Nanobody recognition of a STAS/SEC14 domain-containing protein

The starting design is a nanobody that sits against a STAS/SEC14 domain-containing protein from Chromatiales, mainly through its CDR2 and CDR3 loops. All structures and binding outcomes described here come from computation, not measurement.

Target sequence: MPAVFESVLDGTLVFRVSGKLHADDFLSAWHAGEEQIREEGSICILVIYDGFEGWDDDLIGEVSNPGFMEEQDDLIEKIAVVGEERWREPTELFMLKGLRKAAVEYFEPGQESLARAWLEA

Starting nanobody: EVQLQASGGGLVQPGGSLRLSCAASGIIDPGWILSWYRQAPGKQREVVATILGGVRTVYQDSVEGRFTISRDMAKNTVYLQMNSLKPEDTAVYFCNAYNLTKPDENYWGQGTQVTVSS

A model of the two together, with the target as the first chain:
């Protein structure tokens, strides 16, 4: 419920995140989509915030582990996030914008079509 | 509450080294994300290095292998060791501390100037 793998469309994994995001929810959603990463080669990610309330300490602990998702990092080409402006800056930090090979862009509510277009560019 | 003070900037020749320090006056737990940003004249501020959970370090491609972010828990201080400096590293450097579990806890230090020139 807090994080759900919703679909894959043309090499884009789509996730919906609501409430406080816990480590178990994050990992479960990722595992649900992980099969598509292996089959598709490079991928794009779309994250849609729907009543998002931030990250729990347990998830911050997981992403802080050296090597967290290291194998998948080179496969991710672009990450788009759609959510309220208050979450832009902390999300860009969480996603390591500017510190990873994947391009990361944050879009306002109602801009899902723009986000999808940016992912296809 | 948390106040950050960056220092250690200066003028250095290409190939030289500097160590920046960012002292925190409040408690910064391992759950905080600590980063160094820089802003060159006429450019947007950009992140150069981040340390997560006090353990995991991540770097911008242009500085990886040359810069090292670290933390001294006893001194409540974050460092940026900058080696093999290049003219393009010239910028004002800022430290940042962000508690992702409490989104209003985002703190910036005042900048310190780094100038790399012949």
């Amino acid at each position: 419920m807090p994080a759900v793998f919703e679909s894959v469309l043309d090499g884009t994994l789509v996730f919906r995140v609501s409430g406080k995001l816990h480590a178990d929810d994050f990992l479960s959603a990722w595992h649900a989509g992980e099969e598509q990463i292996r089959e598709e080669g490079s991928i794009c990610i779309l994250v849609i915030y729907d009543g998002f309330e931030g990250w729990d300490d347990d998830l911050i602990g997981e992403v802080s582990n050296p090597g967290f998702m290291e194998e998948q990092d080179d496969l991710i080409e672009k990450i788009a996030v759609v959510g309220e402006e208050r979450w832009r800056e902390p999300t860009e930090l969480f996603m390591l914008k500017g510190l990873r090979k994947a391009a990361v862009e944050y879009f306002e509510p109602g801009q899902e079509s723009l986000a999808r277009a940016w992912l296809e560019a | 509450e948390v106040q950050l003070q960056a220092s250690g900037g200066g003028l250095v020749q290409p190939g030289g080294s500097l160590r920046l320090s960012c002292a925190a006056s409040g408690i910064i737990d391992p759950g905080w994300i600590l980063s160094w940003y820089r802003q060159a004249p006429g450019k947007q501020r950009e992140v150069v290095a981040t340390i997560l959970g006090g353990v995991r370090t991540v770097y911008q491609d242009s500085v990886e292998g040359r810069f090292t972010i670290s933390r001294d828990m006893a001194k409540n201080t974050v460092y940026l060791q900058m080696n093999s400096l290049k003219p393009e590293d010239t910028a004002v450097y800022f430290c940042n501390a962000y508690n992702l579990t409490k989104p209003d806890e985002n703190y910036w230090g005042q900048g310190t100037q780094v100038t790399v020139s012949s």

Residues are numbered sequentially along each chain, without an antibody numbering scheme. In CDR2, G53 and R56 hydrogen-bond to target S64 and V63 respectively, while L52, V58 and framework V47 cover target L96 and L99. In CDR3, Y98, L100 and P103 meet a hydrophobic surface including target W55, I60, W87, P90, L93 and F94, and T101 and N106 hydrogen-bond to target D57 and E89. Each mutant is made from, and compared with, the best design so far, called the parent sequence.

The first mutant combines L to Y at position 52, R to W at 56 and Y to V at 59, and is predicted to bind much more weakly. In CDR2, Y52 leaves target S64 and L96 for F94, while W56 trades the hydrogen bond to target V63 for contact with M69 and L96. The new aromatic contacts apparently cannot make up for the lost hold on target V63 and S64.

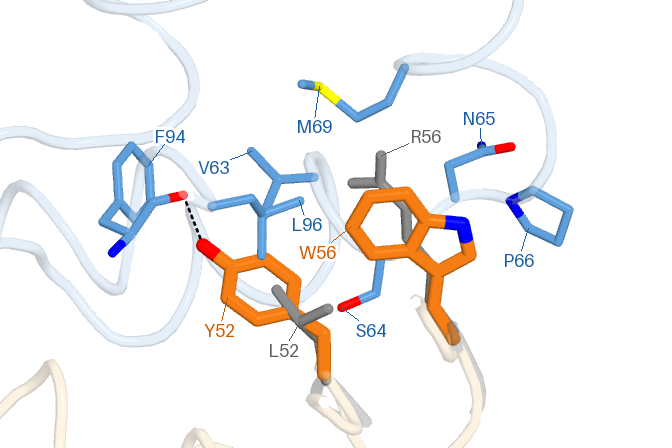
Replacements R56W and L52Y near target V63, S64, M69, F94 and L96, with old side chains gray, new ones orange and target residues blue. Throughout, dashed lines are the polar contacts of just the one model drawn; a bond that most other predictions lack is treated as absent in the text.

Replacing G with Y at position 31, V with T at 55 and R with V at 56 is computed to be strongly unfavorable. Y31, in CDR1, gains contact with target D57 and I60. However, valine cannot donate the side-chain hydrogen bond that arginine offers target V63, and the bond from binder G53 to target S64 also disappears.

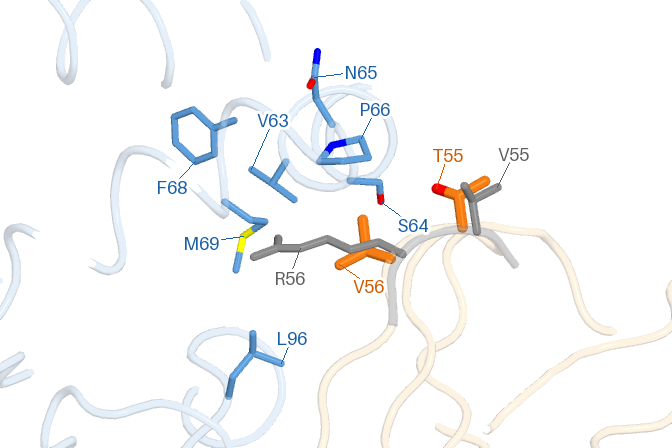
R56V and V55T beside target V63, S64 and P66.

A mutant with L to Y at position 52, G to H at 53 and P to S at 103 is inferior by the score. Y52 keeps the leucine's contacts and adds target V63, and S103 still meets target W87. H53 loses the backbone hydrogen bond to target S64, one possible cause of the decline.

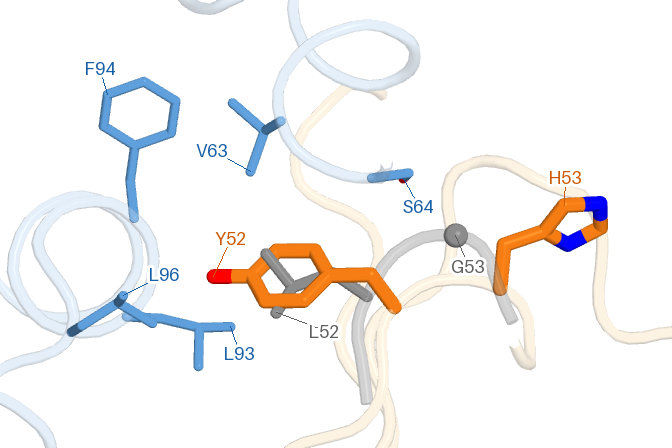
L52Y and G53H near target V63, S64 and L96.

With V to G at position 55, V to A at 58 and T to V at 101, the nanobody is predicted to bind more tightly. G55 and R56 now both form backbone-to-backbone hydrogen bonds with target S64, although G53 loses its bond. Glycine's flexibility plausibly lets CDR2 settle closer. A58 still meets target L96 and L99, and V101 stays against target D57 without threonine's hydrogen bond. All three replacements enter the parent sequence.

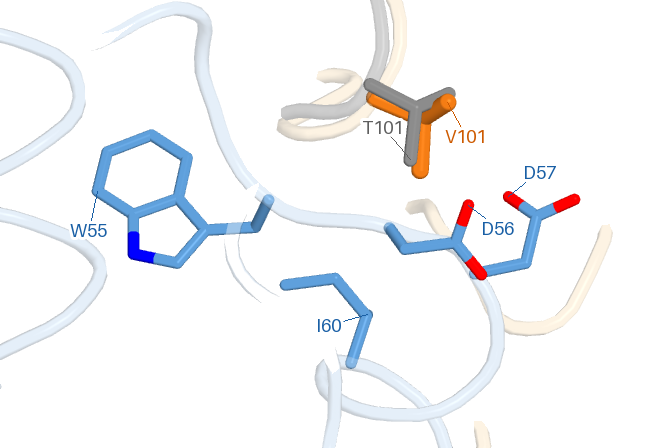
T101V beside target D56, D57 and I60.

Changing G to N at position 31 and G to V at both 54 and 55 is computed to be unfavorable. N31 gains a hydrogen bond to target D57, but binder positions 54, 55 and 56 all lose their backbone bonds to target S64. Branched valines may resist the turn that two glycines allow.

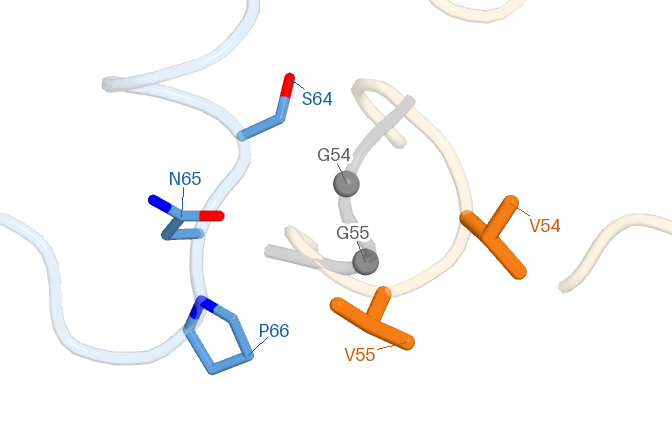
G55V and G54V beside target S64, N65 and P66.

The combination of R to L at position 56, Y to T at 59 and Y to R at 98 is predicted to bind more weakly. R98 forms a salt bridge with target E89, but binder N106 loses its bond to that glutamate, so one polar contact displaces another. L56 keeps the backbone bond to target S64 while giving up V63, N65 and F68.

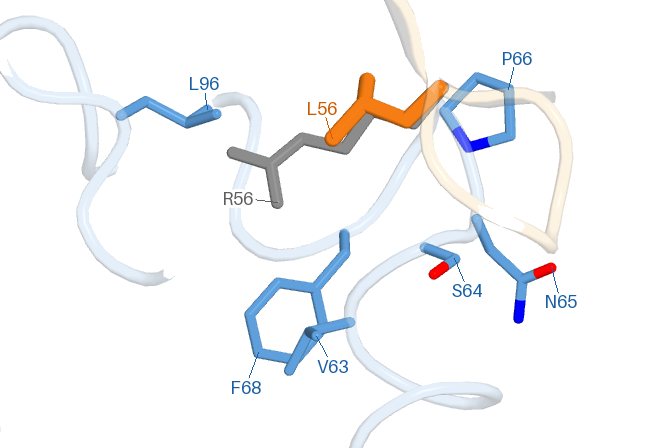
R56L against target V63, S64, P66 and F68.

Exchanging G for T at position 53, Y for V at 59 and Y for M at 98 leaves the score essentially unchanged. Positions 53 and 59 only graze the target, before and after. M98 covers target E89, P90 and L93 as tyrosine does, suggesting that an aromatic ring is dispensable here. The parent sequence is retained.

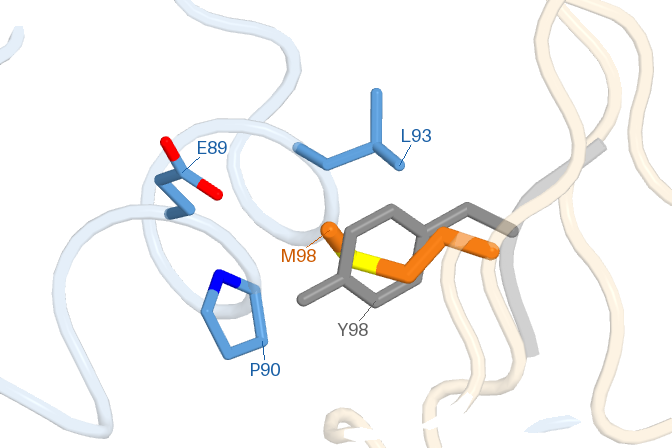
Y98M against target E89, P90 and L93.

The mutant carrying G to D at position 55, R to D at 56 and Y to L at 59 is far inferior by the score. D55 makes no stable contact, and D56 abandons target V63 and S64 for the backbone of G67, F68 and M69. Carboxylates accept hydrogen bonds where arginine donates them, which may explain the shift. Binder L52 also loses target V63 and S64.

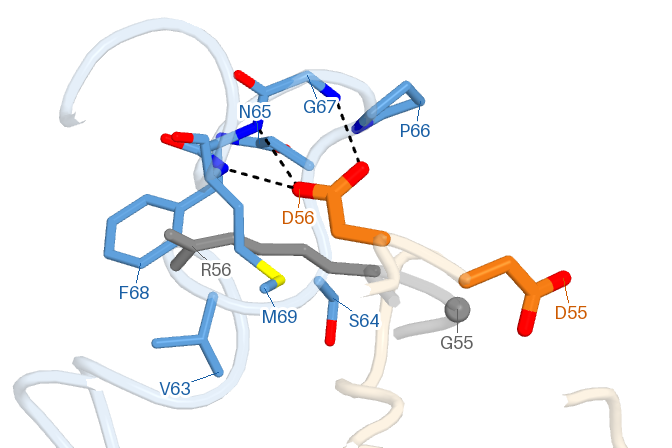
R56D and G55D along the target stretch from V63 to M69.

Predicted binding is much weaker with I to T at position 33, R to T at 56 and L to S at 100. T33 loses target L93, and S100 keeps only I60 of a pocket that also includes target W55, P90 and F94. Small polar side chains probably cover these hydrophobic surfaces poorly. T56 bonds to the backbone of target S64 and N65 but misses V63.

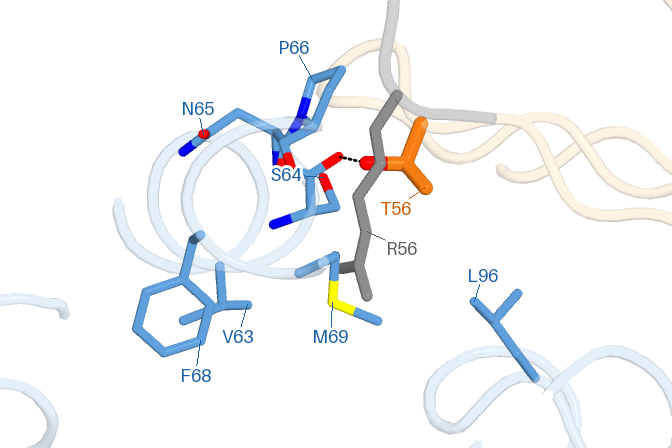
R56T near target V63, S64, N65 and M69.

Three CDR1 replacements, P to D at position 30, G to N at 31 and W to F at 32, are computed to be favorable. D30 and N31 only brush target I60, with N31 also close to D57, and position 32 has no stable contact in either form. The contacts do not explain the gain. The parent sequence takes all three.

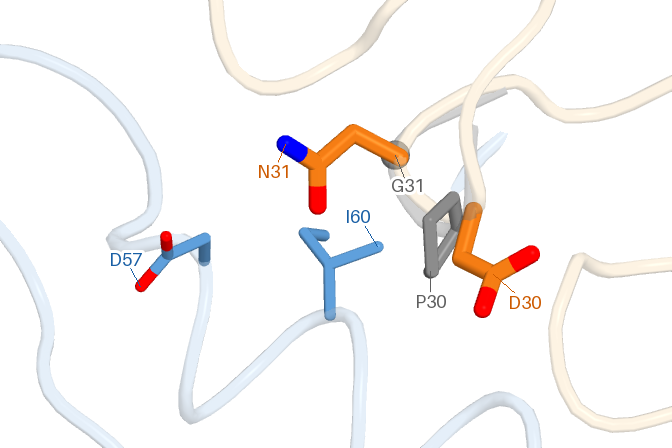
G31N and P30D near target D57 and I60.

A mutant with G to R at position 53, G to S at 54 and R to K at 56 is predicted to bind more weakly. R53 makes a salt bridge with target D57, and S54 still bonds to target S64. Yet K56 keeps only its contact with target S64, and G55 loses its backbone bond, losses that seem to outweigh the new charge pair.

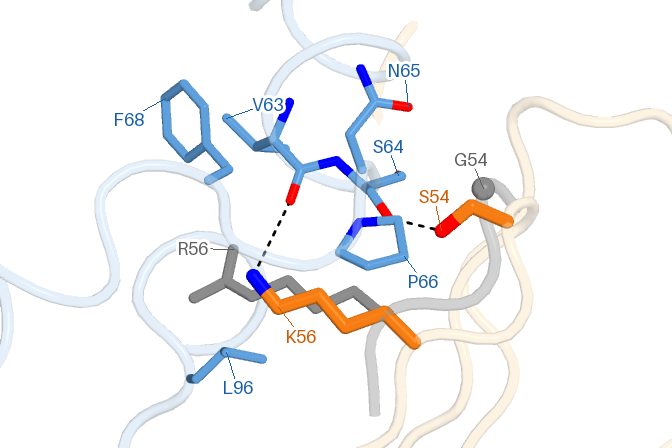
R56K and G54S beside target V63, S64 and P66.

Introducing D to F at position 30, T to W at 50 and V to H at 101 is computed to be highly unfavorable. F30 reaches target D57, I60 and G61, W50 lies against target L93, L96 and L99, and H101 bonds to target D57 but leaves I60. The added bulk may disturb the fit elsewhere, since binder G55 loses its bond to target S64 and binder L100 loses target P90.

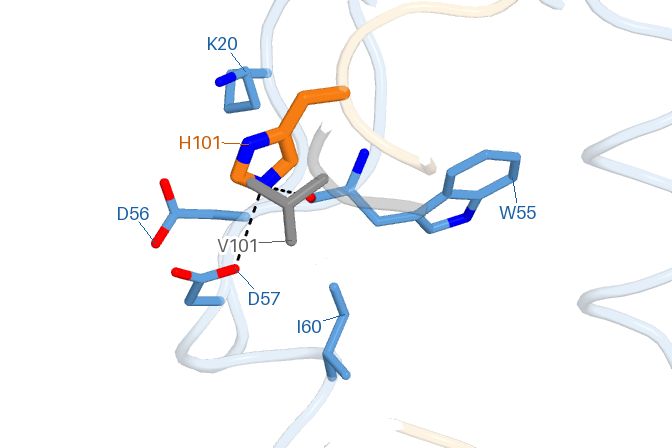
V101H near target D57 and I60.

With I to V at position 33, L to R at 52 and R to S at 56, predicted binding stays about the same. V33 still meets target L93. S56 keeps the backbone bond to target S64 but little else, while R52 adds hydrogen bonds to the backbone of target L93 and F94, perhaps compensating. None of these is carried forward.

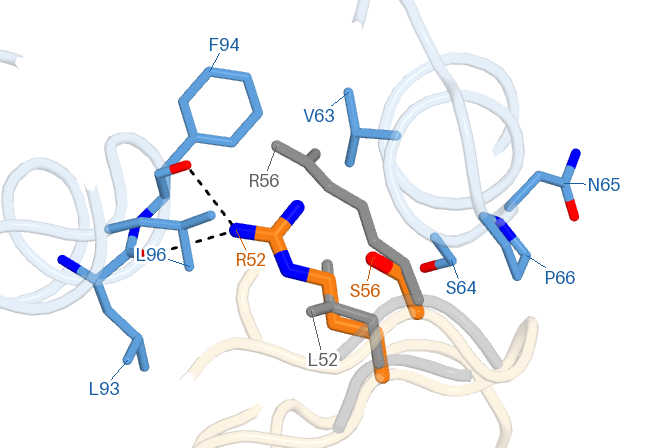
R56S and L52R near target V63, S64, L93 and F94.

The mutant with L to V at position 34, Y to L at 98 and P to V at 103 is superior by the score. L98 keeps target P90 and L93 while leaving the charged E89, and V103 adds target P90 to its contact with W87. Aliphatic side chains plausibly suit this nonpolar helix face, although binder L100 loses target W55 and P90. Position 34 has no stable contact either way. This mutant becomes the parent sequence.

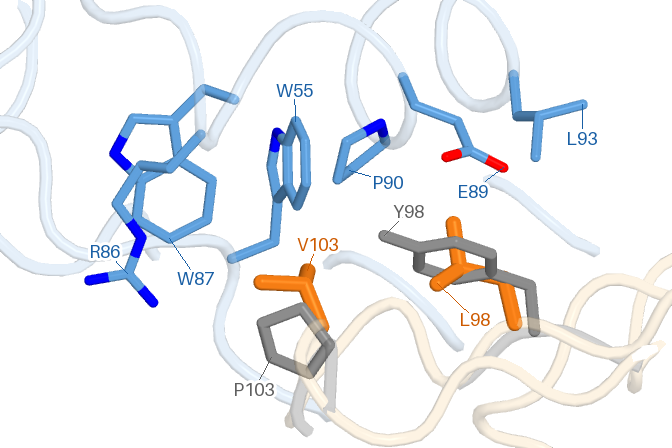
Y98L and P103V against target W87, E89, P90 and L93.

Replacing G with S at position 55, N with V at 96 and V with P at 103 gives a mutant predicted to bind far more weakly. The restored proline loses target P90, and binder V96 loses asparagine's faint contact with target L93. S55 still bonds to target S64, but neighboring G54 no longer does. Both loops may contribute to the drop.

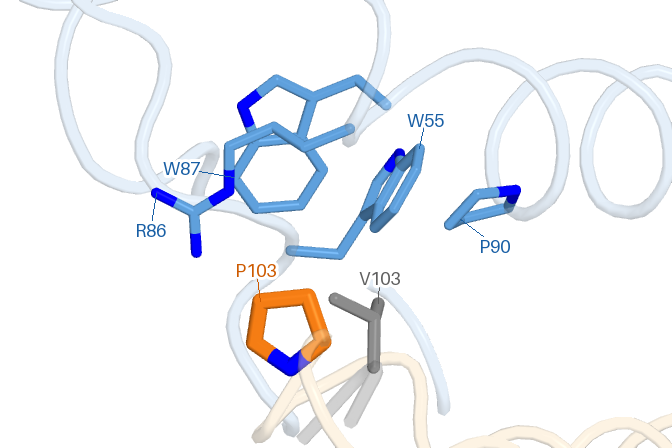
V103P beside target W87 and P90.

Together, R to L at position 56, A to I at 58 and L to V at 98 are computed to be strongly unfavorable. No reliable binding arrangement emerges, so new contacts cannot be assigned. The replaced residues serve three separate patches, around target S64, L99 and P90, and altering all of them at once may leave too little intact.

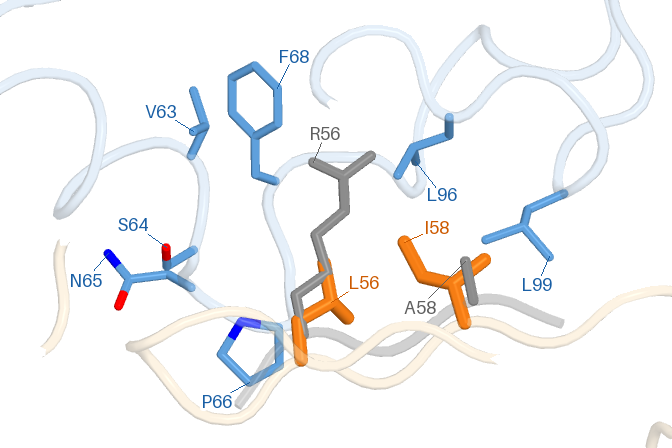
R56L and A58I with target V63, S64, L96 and L99.

The set of G to S at position 55, A to V at 58 and Y to T at 59 is inferior by the score. V58 meets target L96 and L99 just as alanine does, and T59 remains peripheral. Serine at 55 again coincides with the loss of the bond from binder G54 to target S64, hinting that it alters the turn.

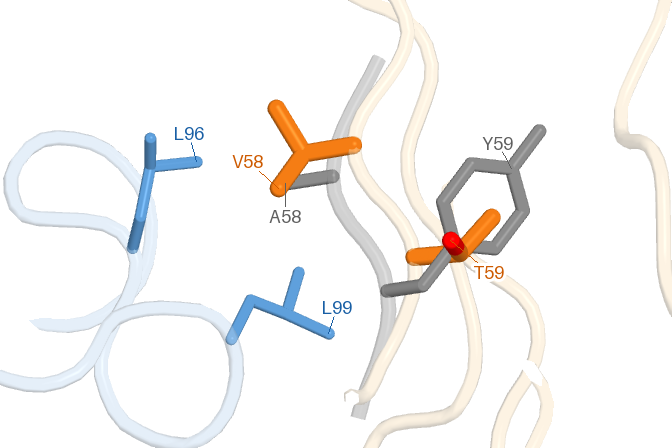
A58V and Y59T near target L96 and L99.

Changing G to F at position 54, G to L at 55 and R to K at 56 makes little difference to predicted binding. All three positions lose their hydrogen bonds to the target. L55 rests on target P66, binder L52 gains target I60 and V63, and binder L100 gains target F94, so hydrophobic contact may offset the loss. The parent sequence stands.

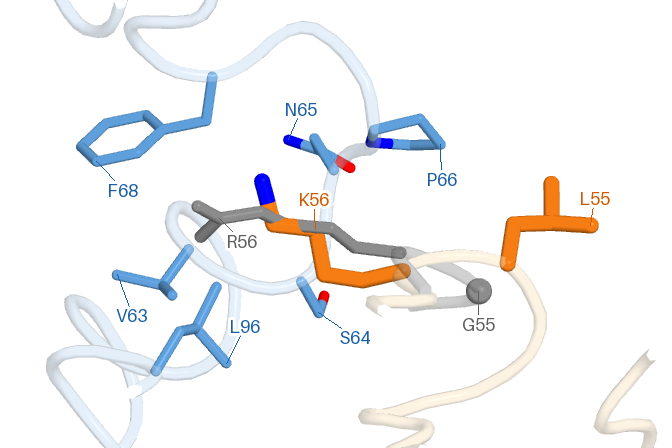
R56K and G55L beside target V63, S64 and P66.

The best design overall carries D30, N31, F32, V34, G55, A58, L98, V101 and V103. It is predicted to bind much more tightly than the starting design, with a confidently modelled interface.

Final nanobody: EVQLQASGGGLVQPGGSLRLSCAASGIIDDNFIVSWYRQAPGKQREVVATILGGGRTAYQDSVEGRFTISRDMAKNTVYLQMNSLKPEDTAVYFCNALNLVKVDENYWGQGTQVTVSS

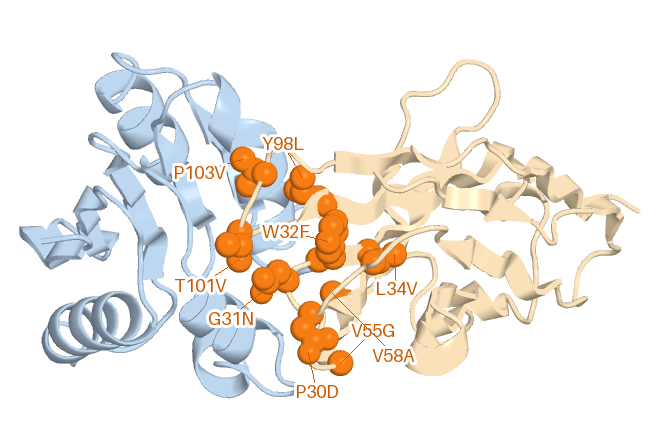
The final complex, with the target pale blue, the nanobody pale orange and side chains that differ from the start as orange spheres.

Because replacements come in groups, preferences at single positions remain inferences. The predictions favor a CDR2 turn whose backbone bonds to target S64, with glycines at 54 and 55 and an arginine at 56 that bonds to target V63 and lies along N65, P66 and F68. No mutant replacing G55 or R56 improves on its parent, and those that hold level gain contacts elsewhere.

On the target's hydrophobic surface, the predictions favor aliphatic side chains of modest size: binder I33 and L98 against target L93, L98 and V103 around target P90 and W87, L100 and V101 against target I60, and V47, T50 and A58 around target L96 and L99. Binder N106 supplies a hydrogen bond to target E89.

The predictions argue against combinations that put aspartates in the CDR2 turn, serine at 55, large aromatics at 50 or 52, or small polar residues at 33 and 100. New salt bridges to target D57 or E89 bring no predicted net gain when the hold on the segment from target V63 to F68 is loosened.